The target is the bacterial ribonuclease VapC.

Target sequence: MDLILDQIPAGASILIDTNPIIYFLKNSNSASRYQPLFEAVQQGRNELVVTPITLAEVLGGPARTGNEVLLERYEQALTGGAGWRFVALDAGIAVHAARLRARYRLKLPDAIQLATALAAGCFAVVTHDRDFSAVTEIPIIA

Starting binder: SARVRDIIERLRTAPPGDVEFLLAIAKQMVKQAAERGDDSADVRELRRTMKAQPDWELYAADAGVSPND

Co-folded model of the target and the binder:
């Protein structure tokens, strides 16, 4: 399995999906796969773009367990951490997501992720999800 | 190693928004060191730096639940 970072140019912005974040924060067996990307972001080599979809999904665990301290820390990291860029959903992104959903038969959250990546000028989408396999507008790194 | 020392220095000066992912990187480095039998001074210092973070028990106790693989 190739290292994810080898596929990403220095200076590139990357839209990061939910599962890579959760796997890394929870020290899962898949965490080492994403570690070089997160190290590169801390070093200033790359930027990670996150959406309200990804934020809400990452906060789901702490919210469900009532862990308000952890919820606030995850929010601060994803919306204010060095190398992280939060991109809100606007009408232009929503219209584009509707078209992408129809074209690729994507679930609405995935279409919003893809539309956001395109609007933000991301080089690629990093995901652990195979639902993007038909997408051709932007590299999908899984 | 240089990567371990870099994370130690970043943790010592981290603003609040940087702490979560620096700790996650540190946890991976400690796990990888243990897997190769590395108990060097740098690795021991990394563990101490992690344990010095405010609310360390919160980070240590929050074992991940994968949403789905």
């Amino acid at each position: 399995m190739d290292l994810i970072l080898d596929q990403i140019p220095a200076g590139a912005s990357i839209l990061i999906d939910t599962n890579p974040i959760i796997y890394f924060l929870k020290n899962s067996n898949s965490a080492s796969r994403y570690q070089p990307l997160f190290e590169a972001v801390q070093q200033g080599r790359n930027e990670l773009v996150v959406t309200p979809i990804t934020l809400a999904e990452v906060l789901g665990g702490p919210a469900r367990t009532g862990n308000e301290v952890l919820l606030e820390r995850y929010e601060q990291a994803l919306t204010g951490g060095a190398g992280w860029r939060f991109v809100a959903l606007d009408a232009g992104i929503a219209v584009h997501a509707a078209r992408l959903r129809a074209r690729y038969r994507l679930k609405l959250p995935d279409a919003i992720q893809l539309a956001t990546a395109l609007a933000a000028g991301c080089f690629a989408v990093v995901t652990h999800d195979r639902d993007f396999s038909a997408v051709t507008e932007i590299p999908i790194i899984a | 190693s240089a990567r371990v020392r870099d994370i130690i220095e970043r943790l010592r000066t981290a603003p609040p928004g940087d702490v979560e992912f620096l700790l996650a990187i540190a946890k991976q480095m400690v796990k990888q060191a243990a897997e190769r039998g590395d108990d060097s001074a740098d690795v021991r210092e990394l563990r101490r730096t992690m344990k010095a973070q405010p609310d360390w028990e919160l980070y240590a106790a929050d074992a991940g639940v994968s949403p789905n693989d």

All structures and effects on binding described here were predicted by computer, and none was measured.

## Round 1

The binder received the swaps Ile25Ala and Lys27Leu. Ile25, in its second helix, had packed against the target's Phe24, Phe38, Glu39 and Gln42, while Lys27 only grazed the target's Leu25. The variant was predicted to bind far less tightly than the starting design, which remained the working design. No reliable pose emerged, possibly because alanine was too small to cover the two phenylalanines.

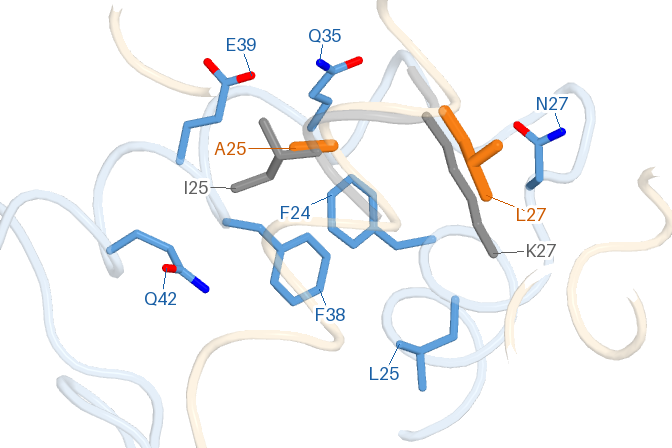
Ile25Ala and Lys27Leu near target Phe24, Leu25 and Phe38, with old side chains gray, new ones orange and target residues blue. Throughout, dashed lines are the polar contacts of just the one model drawn; the description keeps to bonds found in a majority of the models.

## Round 2

Glu20Lys and Met29Gln both altered the second helix. Glu20 had rested on the target's Arg73, Tyr74 and Ala77, and Met29 brushed its Gln35 and Glu39. With these swaps, predicted affinity fell steeply. The binder again found no convincing position. Lysine may have been repelled by Arg73, or methionine may have supported the binder's own fold.

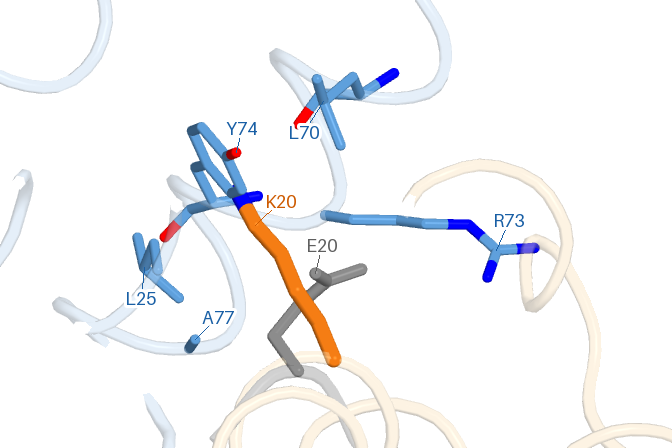
Glu20Lys, laid onto the earlier design's pose, beside target Arg73, Tyr74 and Ala77.

## Round 3

Lys27Leu returned with Ser66Asp. Lys27 had scarcely reached the target's Leu25, and Ser66, in a loop, had no steady contact. Against the working design, the variant ranked far higher for predicted binding, and both swaps were kept.

Leu27 just touched the target's Asn27, and Asp66 held nothing steadily. Nearby, however, binder Gln28 gained a hydrogen bond to the backbone of target Ser28, and binder Lys31 bonded to target Asn29 and the backbone of Asn27. The benefit may therefore have been indirect. Leucine's acceptance here also pointed to Ile25Ala as the problem in round 1.

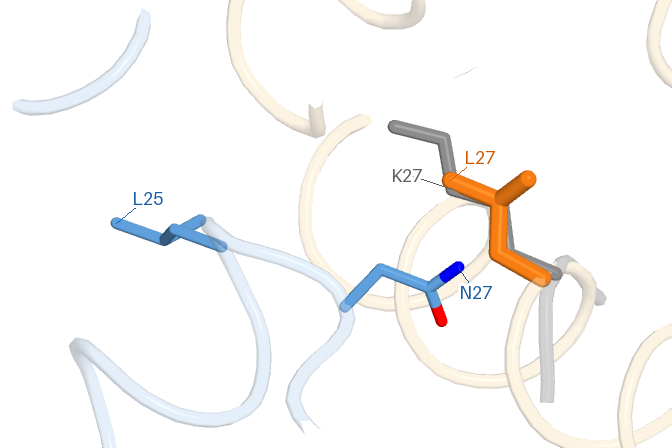
Lys27Leu beside target Leu25 and Asn27.

## Round 4

Next came Phe21Leu and Gln32Leu. Phe21, in the second helix, had nestled among the target's Ile21, Phe24, Leu25, Phe38, Ala77, Leu78 and Trp84, and Gln32 hydrogen-bonded to its Gln35. The model suggested much looser binding than for the working design. Leu21 packed only on Ala77 and Trp84, and Leu32 lost the hydrogen bond. Leucine probably could not fill this hydrophobic pocket as a broad, flat ring had.

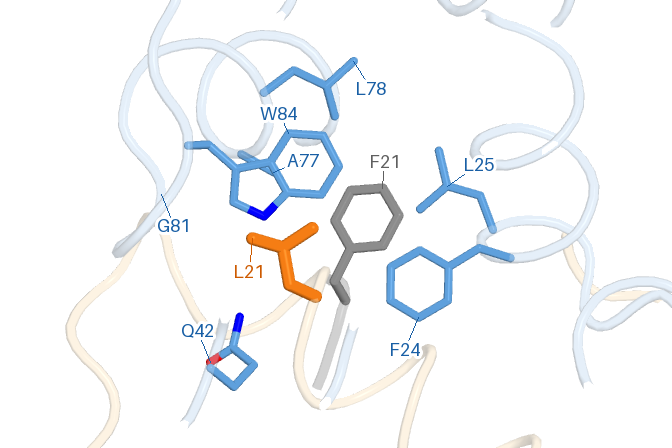
Phe21Leu among target Phe24, Leu25, Ala77 and Trp84.

## Round 5

Gln28Lys was paired with Lys31Ser. Gln28 had packed on the target's Phe24 and Ala31, and the two binder residues together hydrogen-bonded to the target loop from Asn27 to Asn29. Computed affinity slipped. Lys28 lay against target Ala31, Ser32 and Gln35, while Ser31 made no steady contact. Losing the bonds to the loop was a likely cost, though neither swap was tested alone.

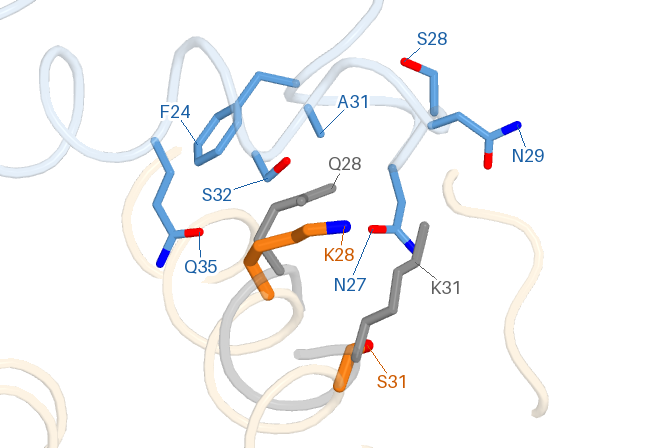
Gln28Lys and Lys31Ser near target Phe24, Asn27, Asn29 and Gln35.

## Round 6

Arg10Gln accompanied Phe21Leu. Arg10, in the first helix, had packed on the target's Gln42 and bonded to its backbone, while Phe21 filled the hydrophobic pocket. The variant ranked far below the working design for predicted binding. Gln10 still hydrogen-bonded to Gln42, but Leu21 again held only Ala77 and Trp84, making the missing ring the likelier cause.

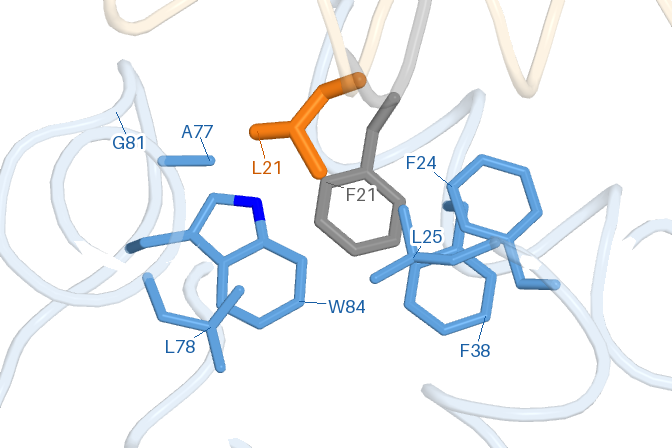
Phe21Leu among target Phe24, Phe38, Ala77 and Trp84.

## Round 7

The swaps were Gln32Asp and Leu58Tyr. Gln32 had bonded to the target's Gln35, and Leu58, in the fourth helix, leaned on its Val69. This variant was expected to bind less tightly than the working design. The shorter Asp32 hardly reached Gln35, and Tyr58 still packed only on Val69. A hydrogen bond had apparently been given up for bulk that found no new partner.

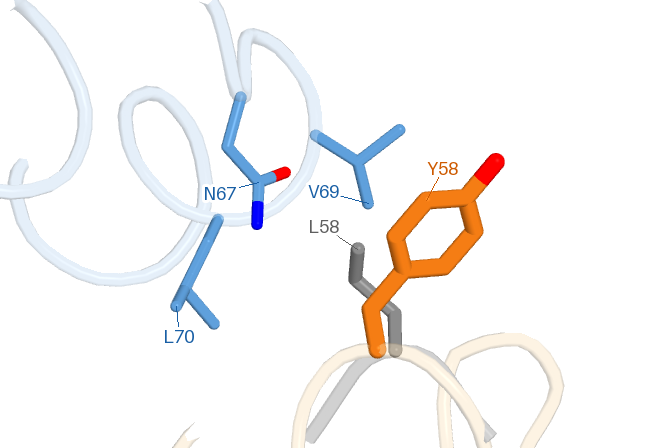
Leu58Tyr beside target Asn67, Val69 and Leu70.

## Round 8

Arg3Asn was combined with Phe21Leu. Arg3, in the first helix, had formed a salt bridge with the target's Glu39, and Phe21 occupied the pocket. Predicted affinity dropped sharply. Asn3 merely skimmed target Glu39 and Gln43, and Leu21 retained only Trp84. Similar losses with three different partner swaps strongly implicated Phe21Leu.

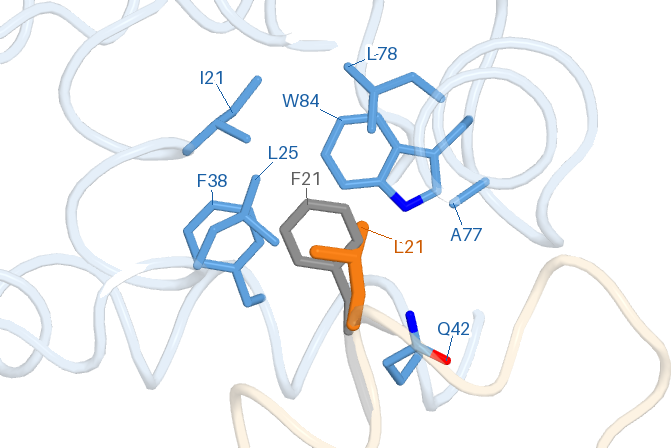
Phe21Leu among target Ile21, Phe38, Leu78 and Trp84.

## Round 9

This round made Met29Ala and Asp62Leu. Met29 had lightly touched the target's Gln35 and Glu39. Asp62, in the fourth helix, had made a salt bridge with target Lys26, hydrogen-bonded to Tyr74 and packed on Leu70. The variant ranked far lower than the working design for computed binding. It had no dependable pose. Leucine could not reproduce aspartate's polar bonds, but replacing Met29 had now twice coincided with a lost pose, so either swap could have been responsible.

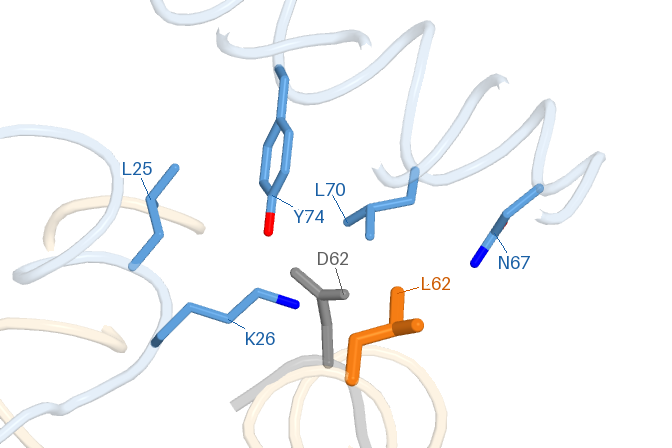
Asp62Leu beside target Lys26, Leu70 and Tyr74.

## Round 10

Glu20Asp and Phe21Met changed neighboring positions. Glu20 had lain against the target's Arg73 and Ala77, next to Phe21 in its pocket. The prediction was for weaker binding than the working design offered. Asp20 gained a salt bridge to Arg73 and packed on Tyr74, but Met21 kept only Phe38 and Trp84. The new charge pair seemingly could not make up for a poorly filled pocket.

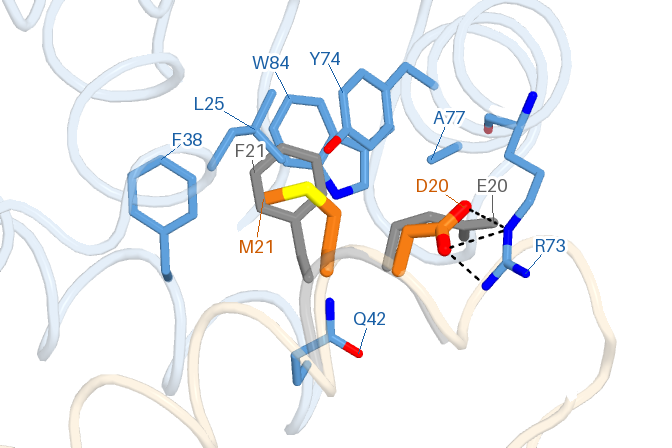
Phe21Met and Glu20Asp near target Phe38, Arg73, Tyr74 and Trp84.

## Round 11

Glu20Lys was tried with Lys31Ala. Glu20 had packed on the target's Arg73 and Ala77, and Lys31 bonded to its Asn27 and Asn29. Modelled affinity declined. Lys20 packed on target Leu25 and Tyr74 instead, and Ala31 had no steady contact. As in round 5, the lost loop bonds may have mattered. A pose survived with Lys20 this time, which cast more suspicion on Met29Gln in round 2.

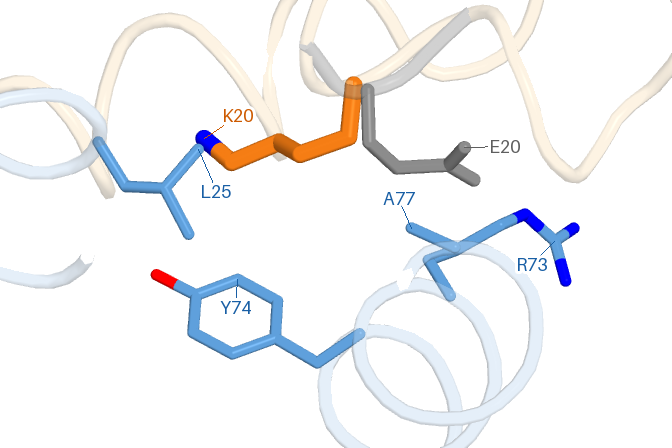
Glu20Lys beside target Leu25, Arg73 and Tyr74.

## Round 12

The binder took Leu58Ile and Asn68Asp. Leu58 had packed on the target's Val69, while Asn68, in a loop, had no lasting contact. The variant ranked above the working design for predicted binding and replaced it. Ile58 reached target Leu70 as well as Val69, so its branched shape may have suited this hydrophobic patch better than leucine or tyrosine. Asp68 made no steady contact, and its share in the gain was unknown.

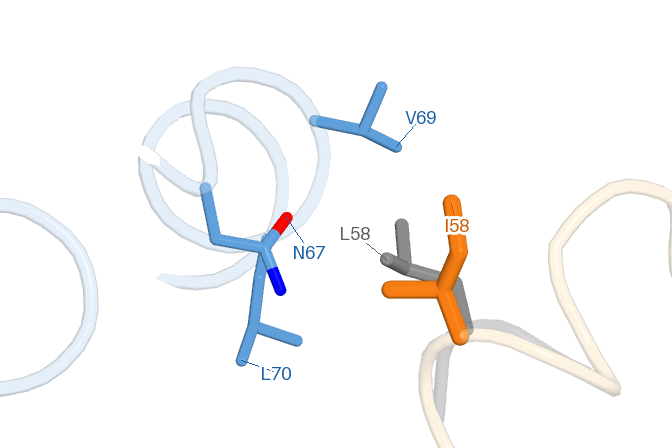
Leu58Ile beside target Asn67, Val69 and Leu70.

## Round 13

Glu20Met came with Glu57Ala. Glu20 had by now packed only on the target's Arg73, and Glu57, in the fourth helix, had no stable contact. The model suggested tighter binding, and this variant became the working design.

Met20 lay across target Arg73 and Tyr74, while Ala57 stayed out of steady contact. Binder Tyr59 also gained packing and a hydrogen bond at target Leu25. A flexible, uncharged chain plausibly suited the tyrosine ring and arginine's hydrocarbon stem, although Glu57Ala may have contributed.

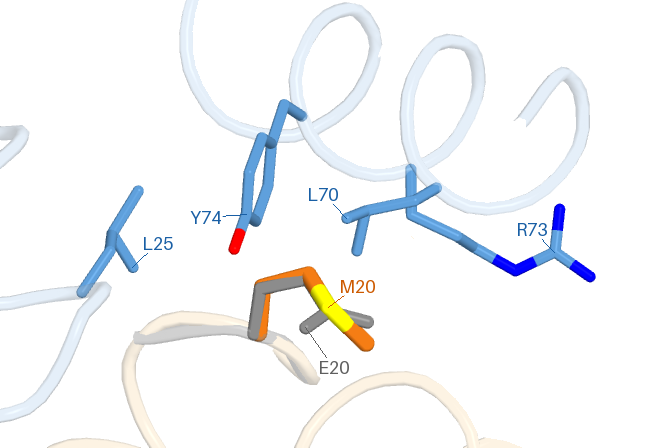
Glu20Met beside target Leu25, Arg73 and Tyr74.

## Round 14

Phe21Glu was joined by Asp62Glu. Phe21 had filled the pocket, and Asp62 engaged the target's Lys26, Leu70 and Tyr74. Expected affinity plunged, and no trustworthy pose remained. Burying a charge among hydrophobic side chains is costly and was the likely cause, which left the effect of the longer acid at position 62 unresolved.

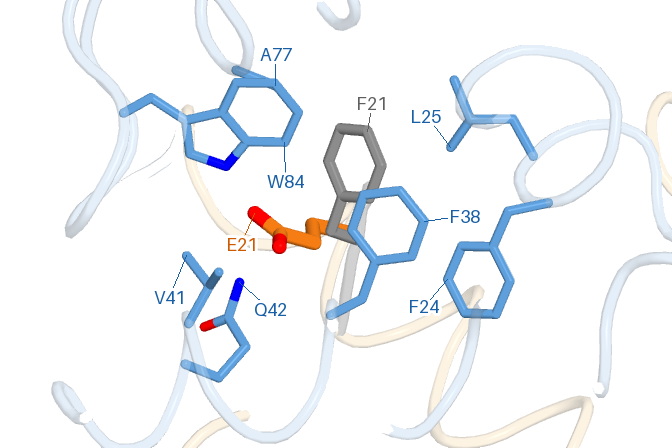
Phe21Glu, laid onto the earlier design's pose, among target Phe24, Phe38 and Trp84.

## Round 15

Gly17Ile and Ile25Tyr enlarged two residues of the second helix. Gly17 had grazed the target's Gln76, Ala77 and Gly81, and Ile25 packed on its Phe24, Phe38, Glu39 and Gln42. The variant ranked far beneath the working design for predicted binding. Ile17 packed on target Gln76, Gly80 and Gly81. Tyr25 hydrogen-bonded to Glu39 and touched Gln35 but lost Phe38 and Gln42. Either larger side chain may have kept the helix from seating well.

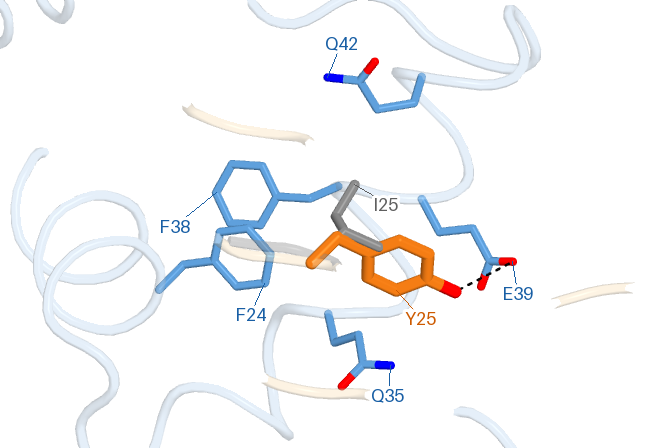
Ile25Tyr among target Phe24, Gln35, Phe38 and Glu39.

## Round 16

Arg3Gln and Asp6Leu altered the first helix. Arg3 had paired with the target's Glu39, and Asp6 brushed its Gln43. The variant was predicted to bind about as tightly as the working design, which was retained. Gln3 lost the salt bridge, while Leu6 packed on Gln43. Either the bridge was worth little or the new packing offset its loss.

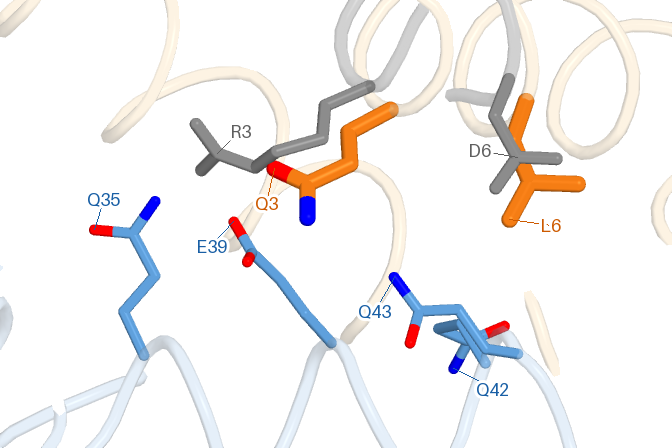
Arg3Gln and Asp6Leu beside target Glu39, Gln42 and Gln43.

## Round 17

Gly17Pro was paired with Phe21Val. Gly17 had sat lightly by the target's Gln76, Ala77 and Gly81, and Phe21 lay in the pocket. Predicted affinity went down. Pro17 packed on target Gln76 and Gly80, while Val21 reached only Phe24, Gln42 and Trp84. An underfilled pocket again seemed likely, although the contacts did not explain why this variant suffered less than those with Leu21.

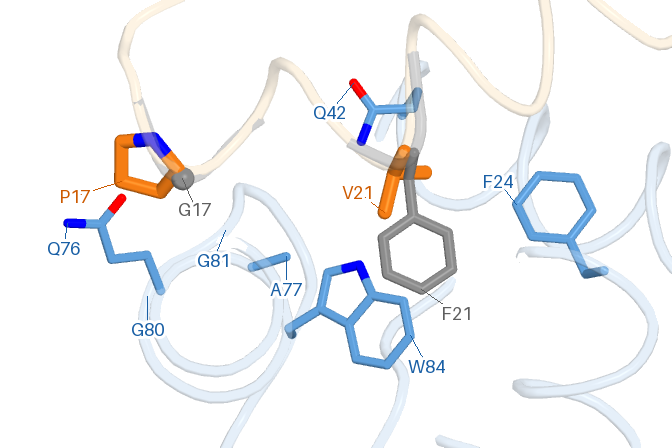
Phe21Val and Gly17Pro near target Phe24, Gln76, Gly80 and Trp84.

## The final design

The best design came from round 13 and carried Glu20Met, Lys27Leu, Glu57Ala, Leu58Ile, Ser66Asp and Asn68Asp. It ranked far above the start for predicted binding, with a confidently modelled interface.

Final binder: SARVRDIIERLRTAPPGDVMFLLAIALQMVKQAAERGDDSADVRELRRTMKAQPDWAIYAADAGVDPDD

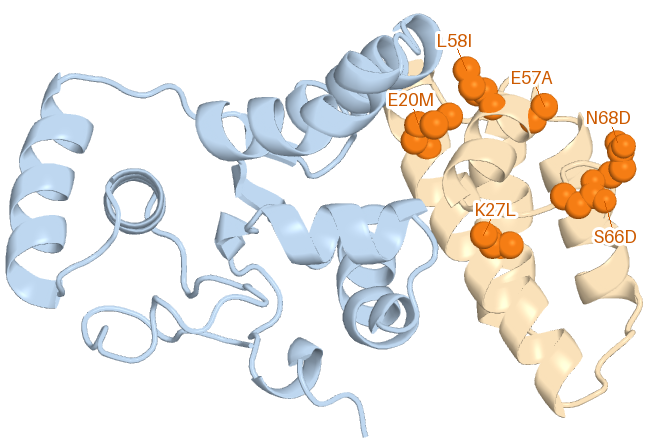
The whole final complex, with the target pale blue, the binder pale orange and side chains that differ from the start as orange spheres.

## What VapC wants from a binder

The predictions favored a hydrophobic center on the binder's second helix. Phe21 filled the target pocket lined by Phe24, Leu25, Phe38 and Trp84, with the medium-sized Ile25 alongside. They also favored Met20 against target Arg73 and Tyr74, and Ile58 against target Val69 and Leu70.

Around this center, the preferred designs had Leu27 and the long polar Gln28 and Lys31 at the target's Asn27 loop. They kept Gln32 bonded to target Gln35, and Asp62 bonded to target Lys26 and Tyr74. The salt bridge from binder Arg3 appeared replaceable.

The predictions argued against non-aromatic or charged replacements for Phe21, a much smaller or larger residue at 25, and shortening Lys31. They also suggested leaving Met29 alone, despite its slight contact with the target. Because every swap came with a partner, these preferences remain inferences, firmest for Phe21.